Nanobody variants against a DUF1570 domain-containing protein

Target, a DUF1570 domain-containing protein: MNMNKFLLLIFSNLISLSLYAQYVDINFVNCKISETEQKKIEKLIAYERMFCNEIFETRENITAPVKINLYGKSKDYRAAQKTYSAPVNSTGFYIAAINEAFVYKSSDFISVALHEASHSIFQFNFKKSPKWLNEGLAEFFETLDFDSEGNLYSYPQSGRIKSIKAGIDSKDTERLKNFFKIYSGSFYGHDIDDNYNTAYSVIYFFIKSKRTDLLKKIIKLNTQGYDTEKAIELTFGSFNSFEERYKLFYKYHQ

Starting nanobody, numbered sequentially along the chain: QWQLVESGGGLVQAGGSLRLSCTASGFTFSVYSMGWYRQTAGNEREWVAFISRKGGTFYADSVKGRFTISRDNAKNTVYLQMNSLKPEDTAVYYCAAGRGHAPYNSWGQGTPVTVSS

The predicted pose of the binder on its target:
Amino acid sequence: MNMNKFLLLIFSNLISLSLYAQYVDINFVNCKISETEQKKIEKLIAYERMFCNEIFETRENITAPVKINLYGKSKDYRAAQKTYSAPVNSTGFYIAAINEAFVYKSSDFISVALHEASHSIFQFNFKKSPKWLNEGLAEFFETLDFDSEGNLYSYPQSGRIKSIKAGIDSKDTERLKNFFKIYSGSFYGHDIDDNYNTAYSVIYFFIKSKRTDLLKKIIKLNTQGYDTEKAIELTFGSFNSFEERYKLFYKYHQ
Amino acid sequence: QWQLVESGGGLVQAGGSLRLSCTASGFTFSVYSMGWYRQTAGNEREWVAFISRKGGTFYADSVKGRFTISRDNAKNTVYLQMNSLKPEDTAVYYCAAGRGHAPYNSWGQGTPVTVSS
Repeated sequence: MNMNKFLLLIFSNLISLSLYAQYVDINFVNCKISETEQKKIEKLIAYERMFCNEIFETRENITAPVKINLYGKSKDYRAAQKTYSAPVNSTGFYIAAINEAFVYKSSDFISVALHEASHSIFQFNFKKSPKWLNEGLAEFFETLDFDSEGNLYSYPQSGRIKSIKAGIDSKDTERLKNFFKIYSGSFYGHDIDDNYNTAYSVIYFFIKSKRTDLLKKIIKLNTQGYDTEKAIELTFGSFNSFEERYKLFYKYHQ
Repeated sequence: QWQLVESGGGLVQAGGSLRLSCTASGFTFSVYSMGWYRQTAGNEREWVAFISRKGGTFYADSVKGRFTISRDNAKNTVYLQMNSLKPEDTAVYYCAAGRGHAPYNSWGQGTPVTVSS
């Protein structure tokens, strides 16, 4: 999936990118990465900061602290999981109380680091964000990469898109409304896979349809205390108008 | 309802081989990392091997070079090929799905492996 022109339009200033790269602290625990890998992580997190500046209509994310503990040995990472009661089969987690990410250096550790770093940036701006928004954007950010020419792009999570498309003609007209009513504790419950698929699909819809202006409006209403259903109603005129556009997008998306 | 069903365990002599399988249903298998874990009586589960969504593999030091993890996304299945088995490998083996940031707390019943001298 090629999103370079859209993302480049959002991130229009190379001097700004350099400034945003400065505020990533990687703590290496029995772990080494190449200078190229480290610079890649810093640049991609800088794009996360700039995207969040656009979405939250602020410049403060230049200084949002991001700390990543990167583990090269499984024993050290498992000990961190025990210390913070993180799920045993994770390869990364974020602890809001100390604003730190913990990442095991797996083959996809950069994607994991991007996901967990997004939680630091979101907590800096919006501590009580809805889980769909927080996790949906984290799922998008973990797909950021550079092509062979050095251009920023995001790859689609094809498995999540396929799952959403397979259910898009469902006659359950309340599904999206009920999804947005899920409070944070229930997000990680029995329906967690569907919740991640749906959260990602909502963010992917706004970004790929080039309607981040509408996403910004929803986020602003959320920060003002409106729940997501109401924020969507105020943004689209009705929830049904949003749902119709969302369903059409997935019906015909390749 | 997430389901993970382990199979392929059994009794084998030291130096032998076994191939474990874990078939998944009820979730989008291809977007999750998969891991194998093992547990002996009275002990916590021990991580054994991990395979990322993109096929990258990692192993605990105690099994490196002897065990190979693989996945088949078309069959929603993760495998553990266990060679040069030692009595110390005797355990109940479990698979688990995870995403590098938000793993899921669903375990199957496991598949027992006994390695005799």

All structures and binding outcomes described here were computed, not measured.

1. Lys54→Val, in CDR2 of the nanobody, was predicted to be deleterious. Neither the starting design nor the mutant could be placed reliably on the target, so no contacts explained the result. The starting design remained the running best.

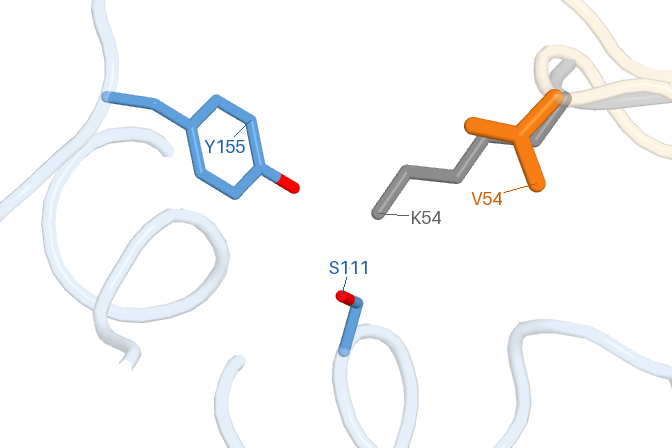
Lys54→Val is shown with target Ser111 and Tyr155, the old side chain in gray, the new one in orange and the target residues in blue. The close-ups each come from a single predicted structure, whose polar contacts are dashed; the discussion ignores those that don't recur across predictions.

2. Gly56→Lys, also in CDR2, was disfavored by the calculation. A long, positively charged side chain replaced a flexible glycine, but the binding mode stayed uncertain and the cause could not be traced.

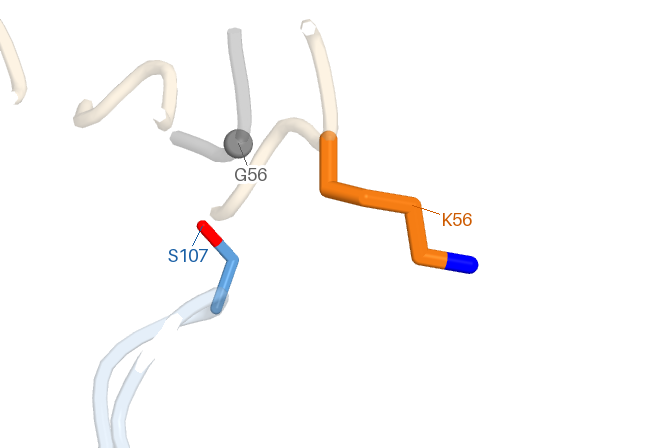
Gly56→Lys is shown with target Ser107.

3. Tyr32→Asp, in CDR1, was predicted to be deleterious. It exchanged an aromatic ring for a short acidic group, again without a dependable model of the complex to interpret.

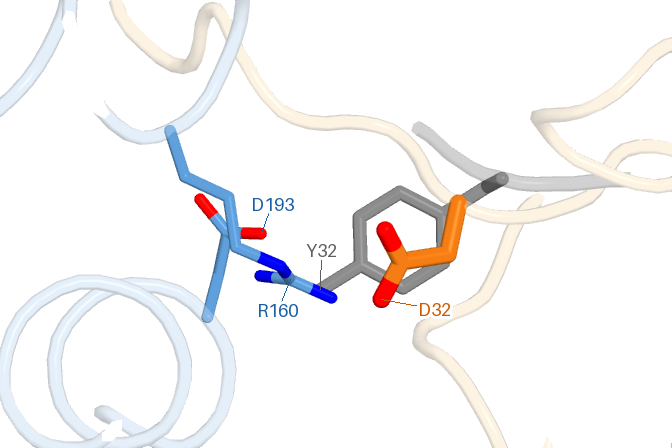
Tyr32→Asp is shown with target Arg160 and Asp193.

4. Arg99→Leu, in CDR3, was strongly favored by the calculation. The nanobody now took up a defined position, in which Leu99 only grazed target Asn89. So slight a contact suggested that the benefit came mainly from removing the long, charged arginine. This mutant became the running best.

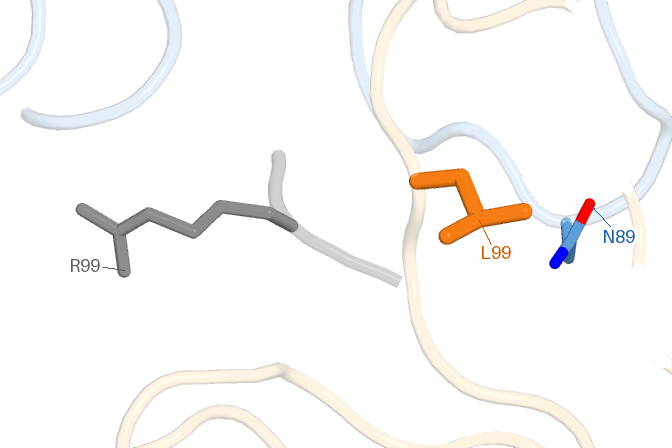
Arg99→Leu is shown with target Asn89, with the earlier nanobody superimposed on the new pose.

5. Ser33→Arg, in CDR1, was predicted to be highly deleterious. Ser33 had made no consistent contact with the target, yet with arginine there the complex could no longer be modelled with confidence. The position may have lacked room for a large, charged side chain.

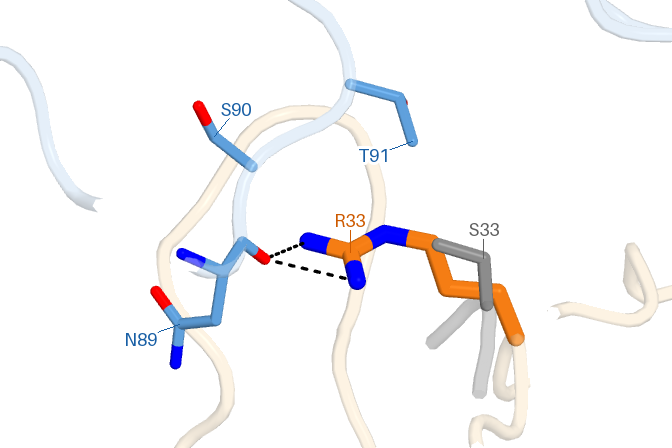
Ser33→Arg is shown with target Asn89, Ser90 and Thr91.

6. Gly56→Ala was disfavored. The glycine backbone had formed a hydrogen bond to Ser107 in a target loop, whereas alanine hardly reached that residue. Binder Phe58 gained packing on target Ser106, but binder Phe50 lost it, and binder Gln1 left target His190. Since lysine had also fared poorly, this position probably needed the small size or backbone freedom of glycine.

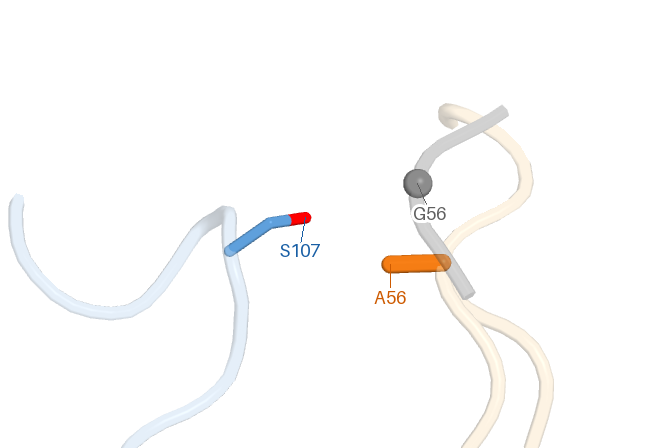
Gly56→Ala is shown with target Ser107.

7. Leu99→Val was predicted to be beneficial. Where leucine had merely brushed target Asn89, valine packed against target Pro87 and formed a main-chain hydrogen bond with the backbone of Asn89. The shorter, β-branched side chain plausibly let the two loops draw together. Elsewhere, binder Phe58 gained contact with target Ser106, and binder Gln1 lost contact with target His190. Val99 was carried forward.

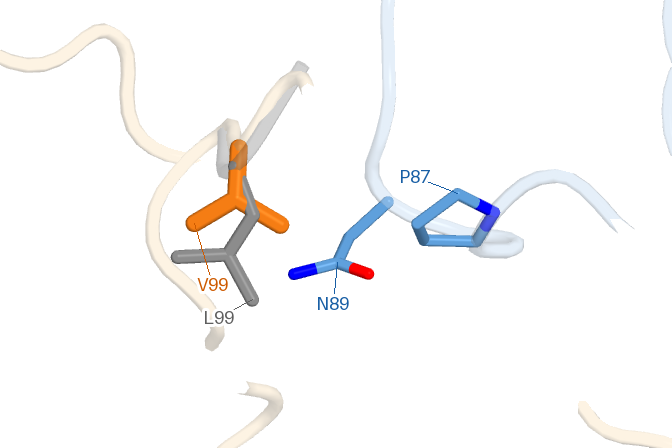
Leu99→Val is shown with target Pro87 and Asn89.

8. For Val99→Thr, the prediction was strongly deleterious. Threonine kept neither the packing on target Pro87 nor the backbone hydrogen bond, and only skimmed target Asn89, Ser90 and Thr91. It resembles valine in shape but has a hydroxyl in place of one methyl group. Together with arginine and leucine, it suggested that position 99 was best served by a residue both compact and nonpolar.

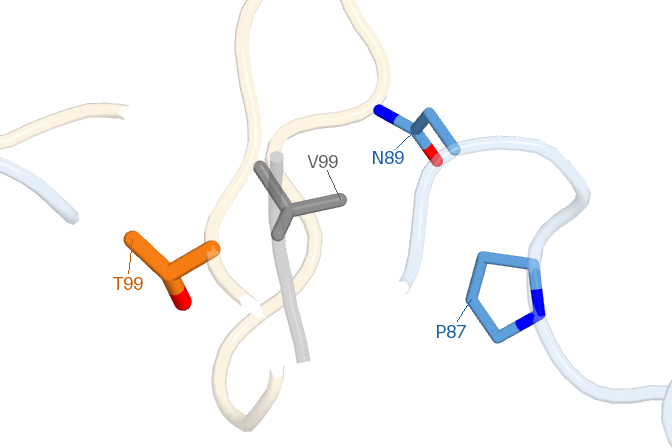
Val99→Thr is shown with target Pro87 and Asn89.

9. Tyr104→Ser, in the binder's CDR3, was heavily disfavored. The tyrosine had rested against target Gly189, His190 and Ile192, while serine made only a glancing contact with target Asn89. Binder Asn105 gained a hydrogen bond to the backbone of target Gly189, but binder Arg53, Lys54 and Ala96 lost contacts with target Gln157, Tyr155 and Asn89, respectively. The broad ring apparently helped to seat the wider interface.

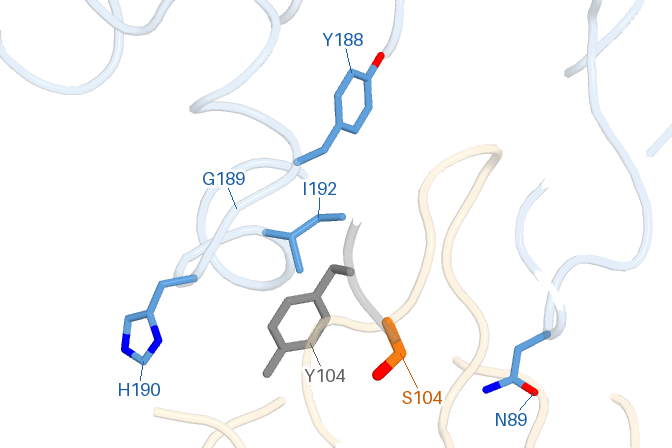
Tyr104→Ser is shown with target Asn89, Tyr188, Gly189, His190 and Ile192.

10. Asn105→His, at the next CDR3 position, was predicted to be very deleterious. Asparagine had hydrogen-bonded to target Asn89, and the mutant had no reliable binding mode. The bulkier imidazole may have been unable to reproduce the geometry of the amide.

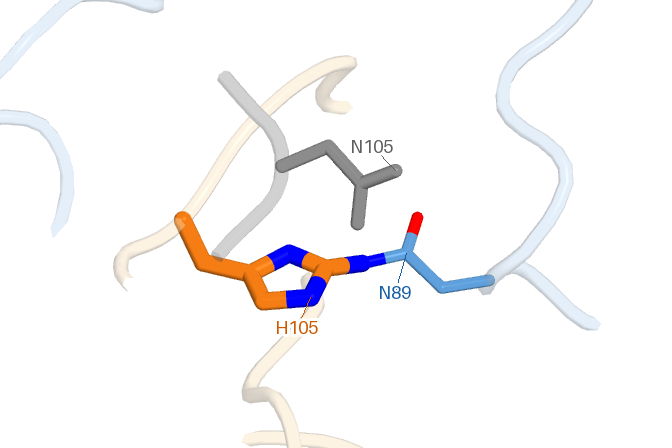
Asn105→His is shown with target Asn89.

11. Phe58→Asp, in CDR2, was favored by the calculation. Phenylalanine had lain against target Tyr104 and Ser106. Aspartate instead contacted target Ser106 and Ser107, with hydrogen bonds to both the backbone and the side chain of Ser107. A carboxylate can accept hydrogen bonds that a phenyl ring cannot, which likely suited this polar loop. Asp58 joined Val99 in the running best.

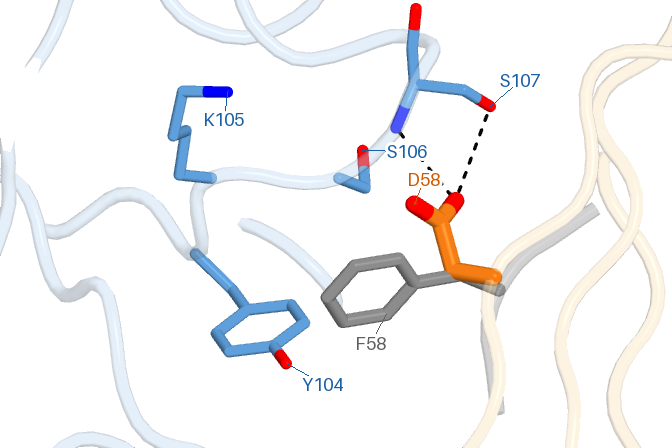
Phe58→Asp is shown with target Tyr104, Lys105, Ser106 and Ser107.

12. Tyr32→Arg was strongly disfavored. Tyrosine had both packed against and hydrogen-bonded to Asp193 in a target helix, and arginine replaced these contacts with a salt bridge. Binder Trp47 and Lys54 gained contacts, but binder Arg53 came close to the like-charged target Arg160. The binder also lost the packing of Trp2 on target Asp193, the salt bridge from Glu44 to target Arg78 and a hydrogen bond from Asp58 to target Ser107. With aspartate also disfavored at position 32, the phenol ring seemed more useful than either charge.

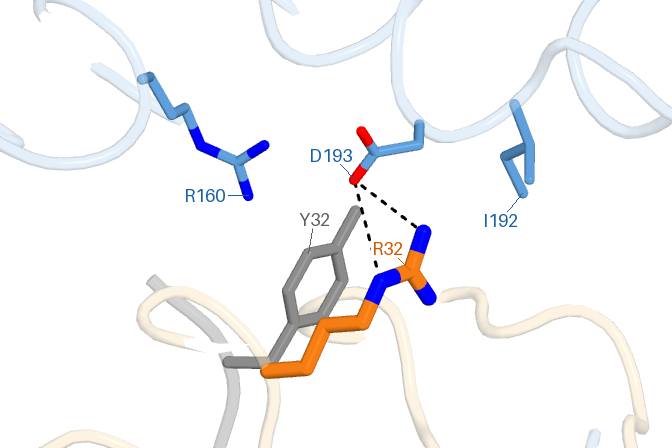
Tyr32→Arg is shown with target Arg160, Ile192 and Asp193.

13. Ala96→Tyr, at the base of CDR3, was predicted to be highly deleterious. Both residues packed against target Asn89, but in the mutant that asparagine lost its backbone hydrogen bond with binder Val99 and its packing with binder Tyr37, which bonded to the backbone of target Val88 instead. Binder Tyr104 also parted from target His190. The large ring probably crowded a closely fitted region.

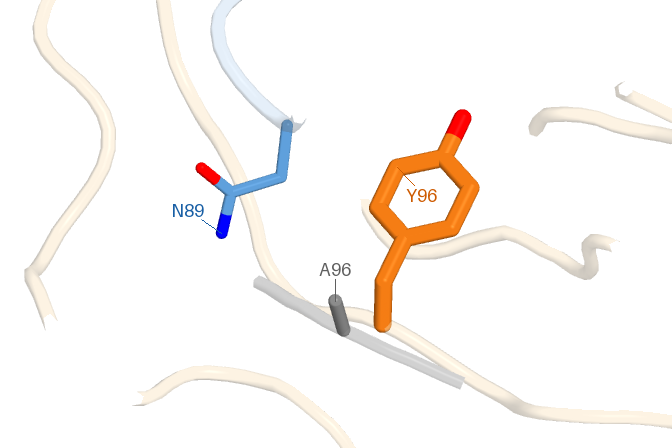
Ala96→Tyr is shown with target Asn89.

14. Arg53→Gly, in CDR2, was sharply disfavored by the calculation. Arginine had made a salt bridge with target Glu142 and a hydrogen bond to target Gln157, whereas glycine made no lasting contact. The links from binder Glu44 to target Arg78 and from binder Gly56 to target Ser107 disappeared too. New packing, including that of binder His101 on target His115 and binder Pro103 on target Tyr188, apparently could not replace the charged anchor.

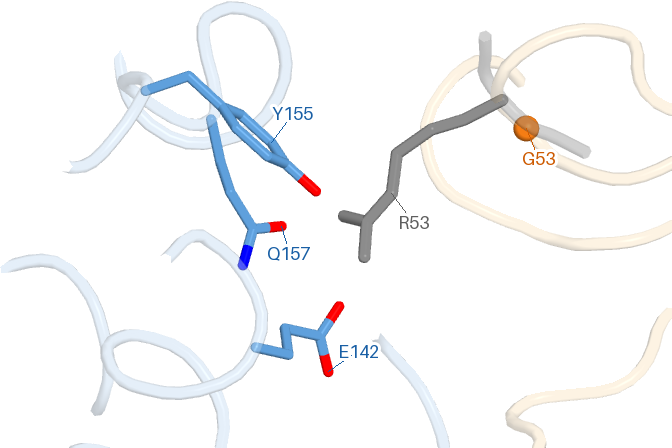
Arg53→Gly is shown with target Glu142, Tyr155 and Gln157.

15. Phe27→Ala, in CDR1, had a large deleterious effect in the prediction. Phenylalanine had packed against target Asp193, while alanine met target Ser163 as the nanobody shifted position. Binder Thr28 lost its packing on target Gly159 and its backbone hydrogen bond to Asp193, and binder Trp2 left target Ile192, although binder Tyr37, Trp47 and Phe50 found new contacts. The ring may have braced CDR1 against the target helices.

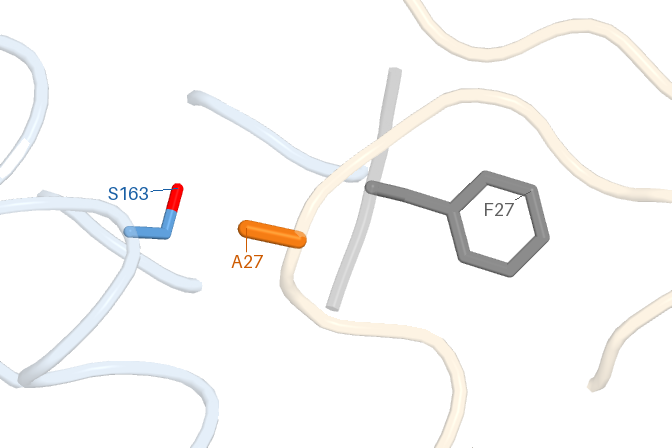
Phe27→Ala is shown with target Ser163, with the earlier nanobody superimposed on the new pose.

The best design overall carried the substitutions Phe58→Asp/Arg99→Val. It was strongly favored over the starting nanobody, and its interface was predicted with confidence.

Final nanobody: QWQLVESGGGLVQAGGSLRLSCTASGFTFSVYSMGWYRQTAGNEREWVAFISRKGGTDYADSVKGRFTISRDNAKNTVYLQMNSLKPEDTAVYYCAAGVGHAPYNSWGQGTPVTVSS

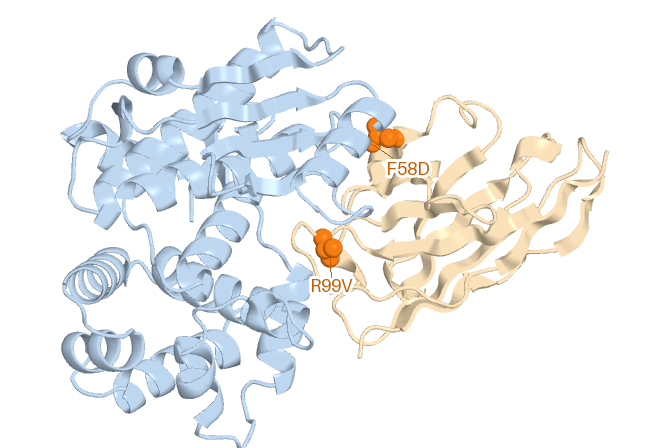
The final complex is shown with the target in pale blue, the nanobody in pale orange and the side chains that differ from the start as orange spheres.

Against this target, the predictions favored a close fit around the loop from Pro87 to Asn89. On the binder, this meant a compact, nonpolar valine at 99, a small alanine at 96 and a hydrogen-bonding asparagine at 105. Framework Tyr37 and Trp107 also lay against that loop, though neither was varied. Aromatic side chains were preferred at binder positions 27 and 32, beside target Asp193, and at binder position 104, against target Gly189 and His190. In CDR2, the calculation favored arginine at 53 to pair with target Glu142, and glycine at 56 and aspartate at 58 to hydrogen-bond to target Ser107.

The predictions argued against added bulk at binder positions 33, 56, 96 and 105, a long or polar residue at 99, a charge at 32, and trimming the side chains at 27, 53 and 104. Valine at 54 was also disfavored, though it was tried only in the starting design.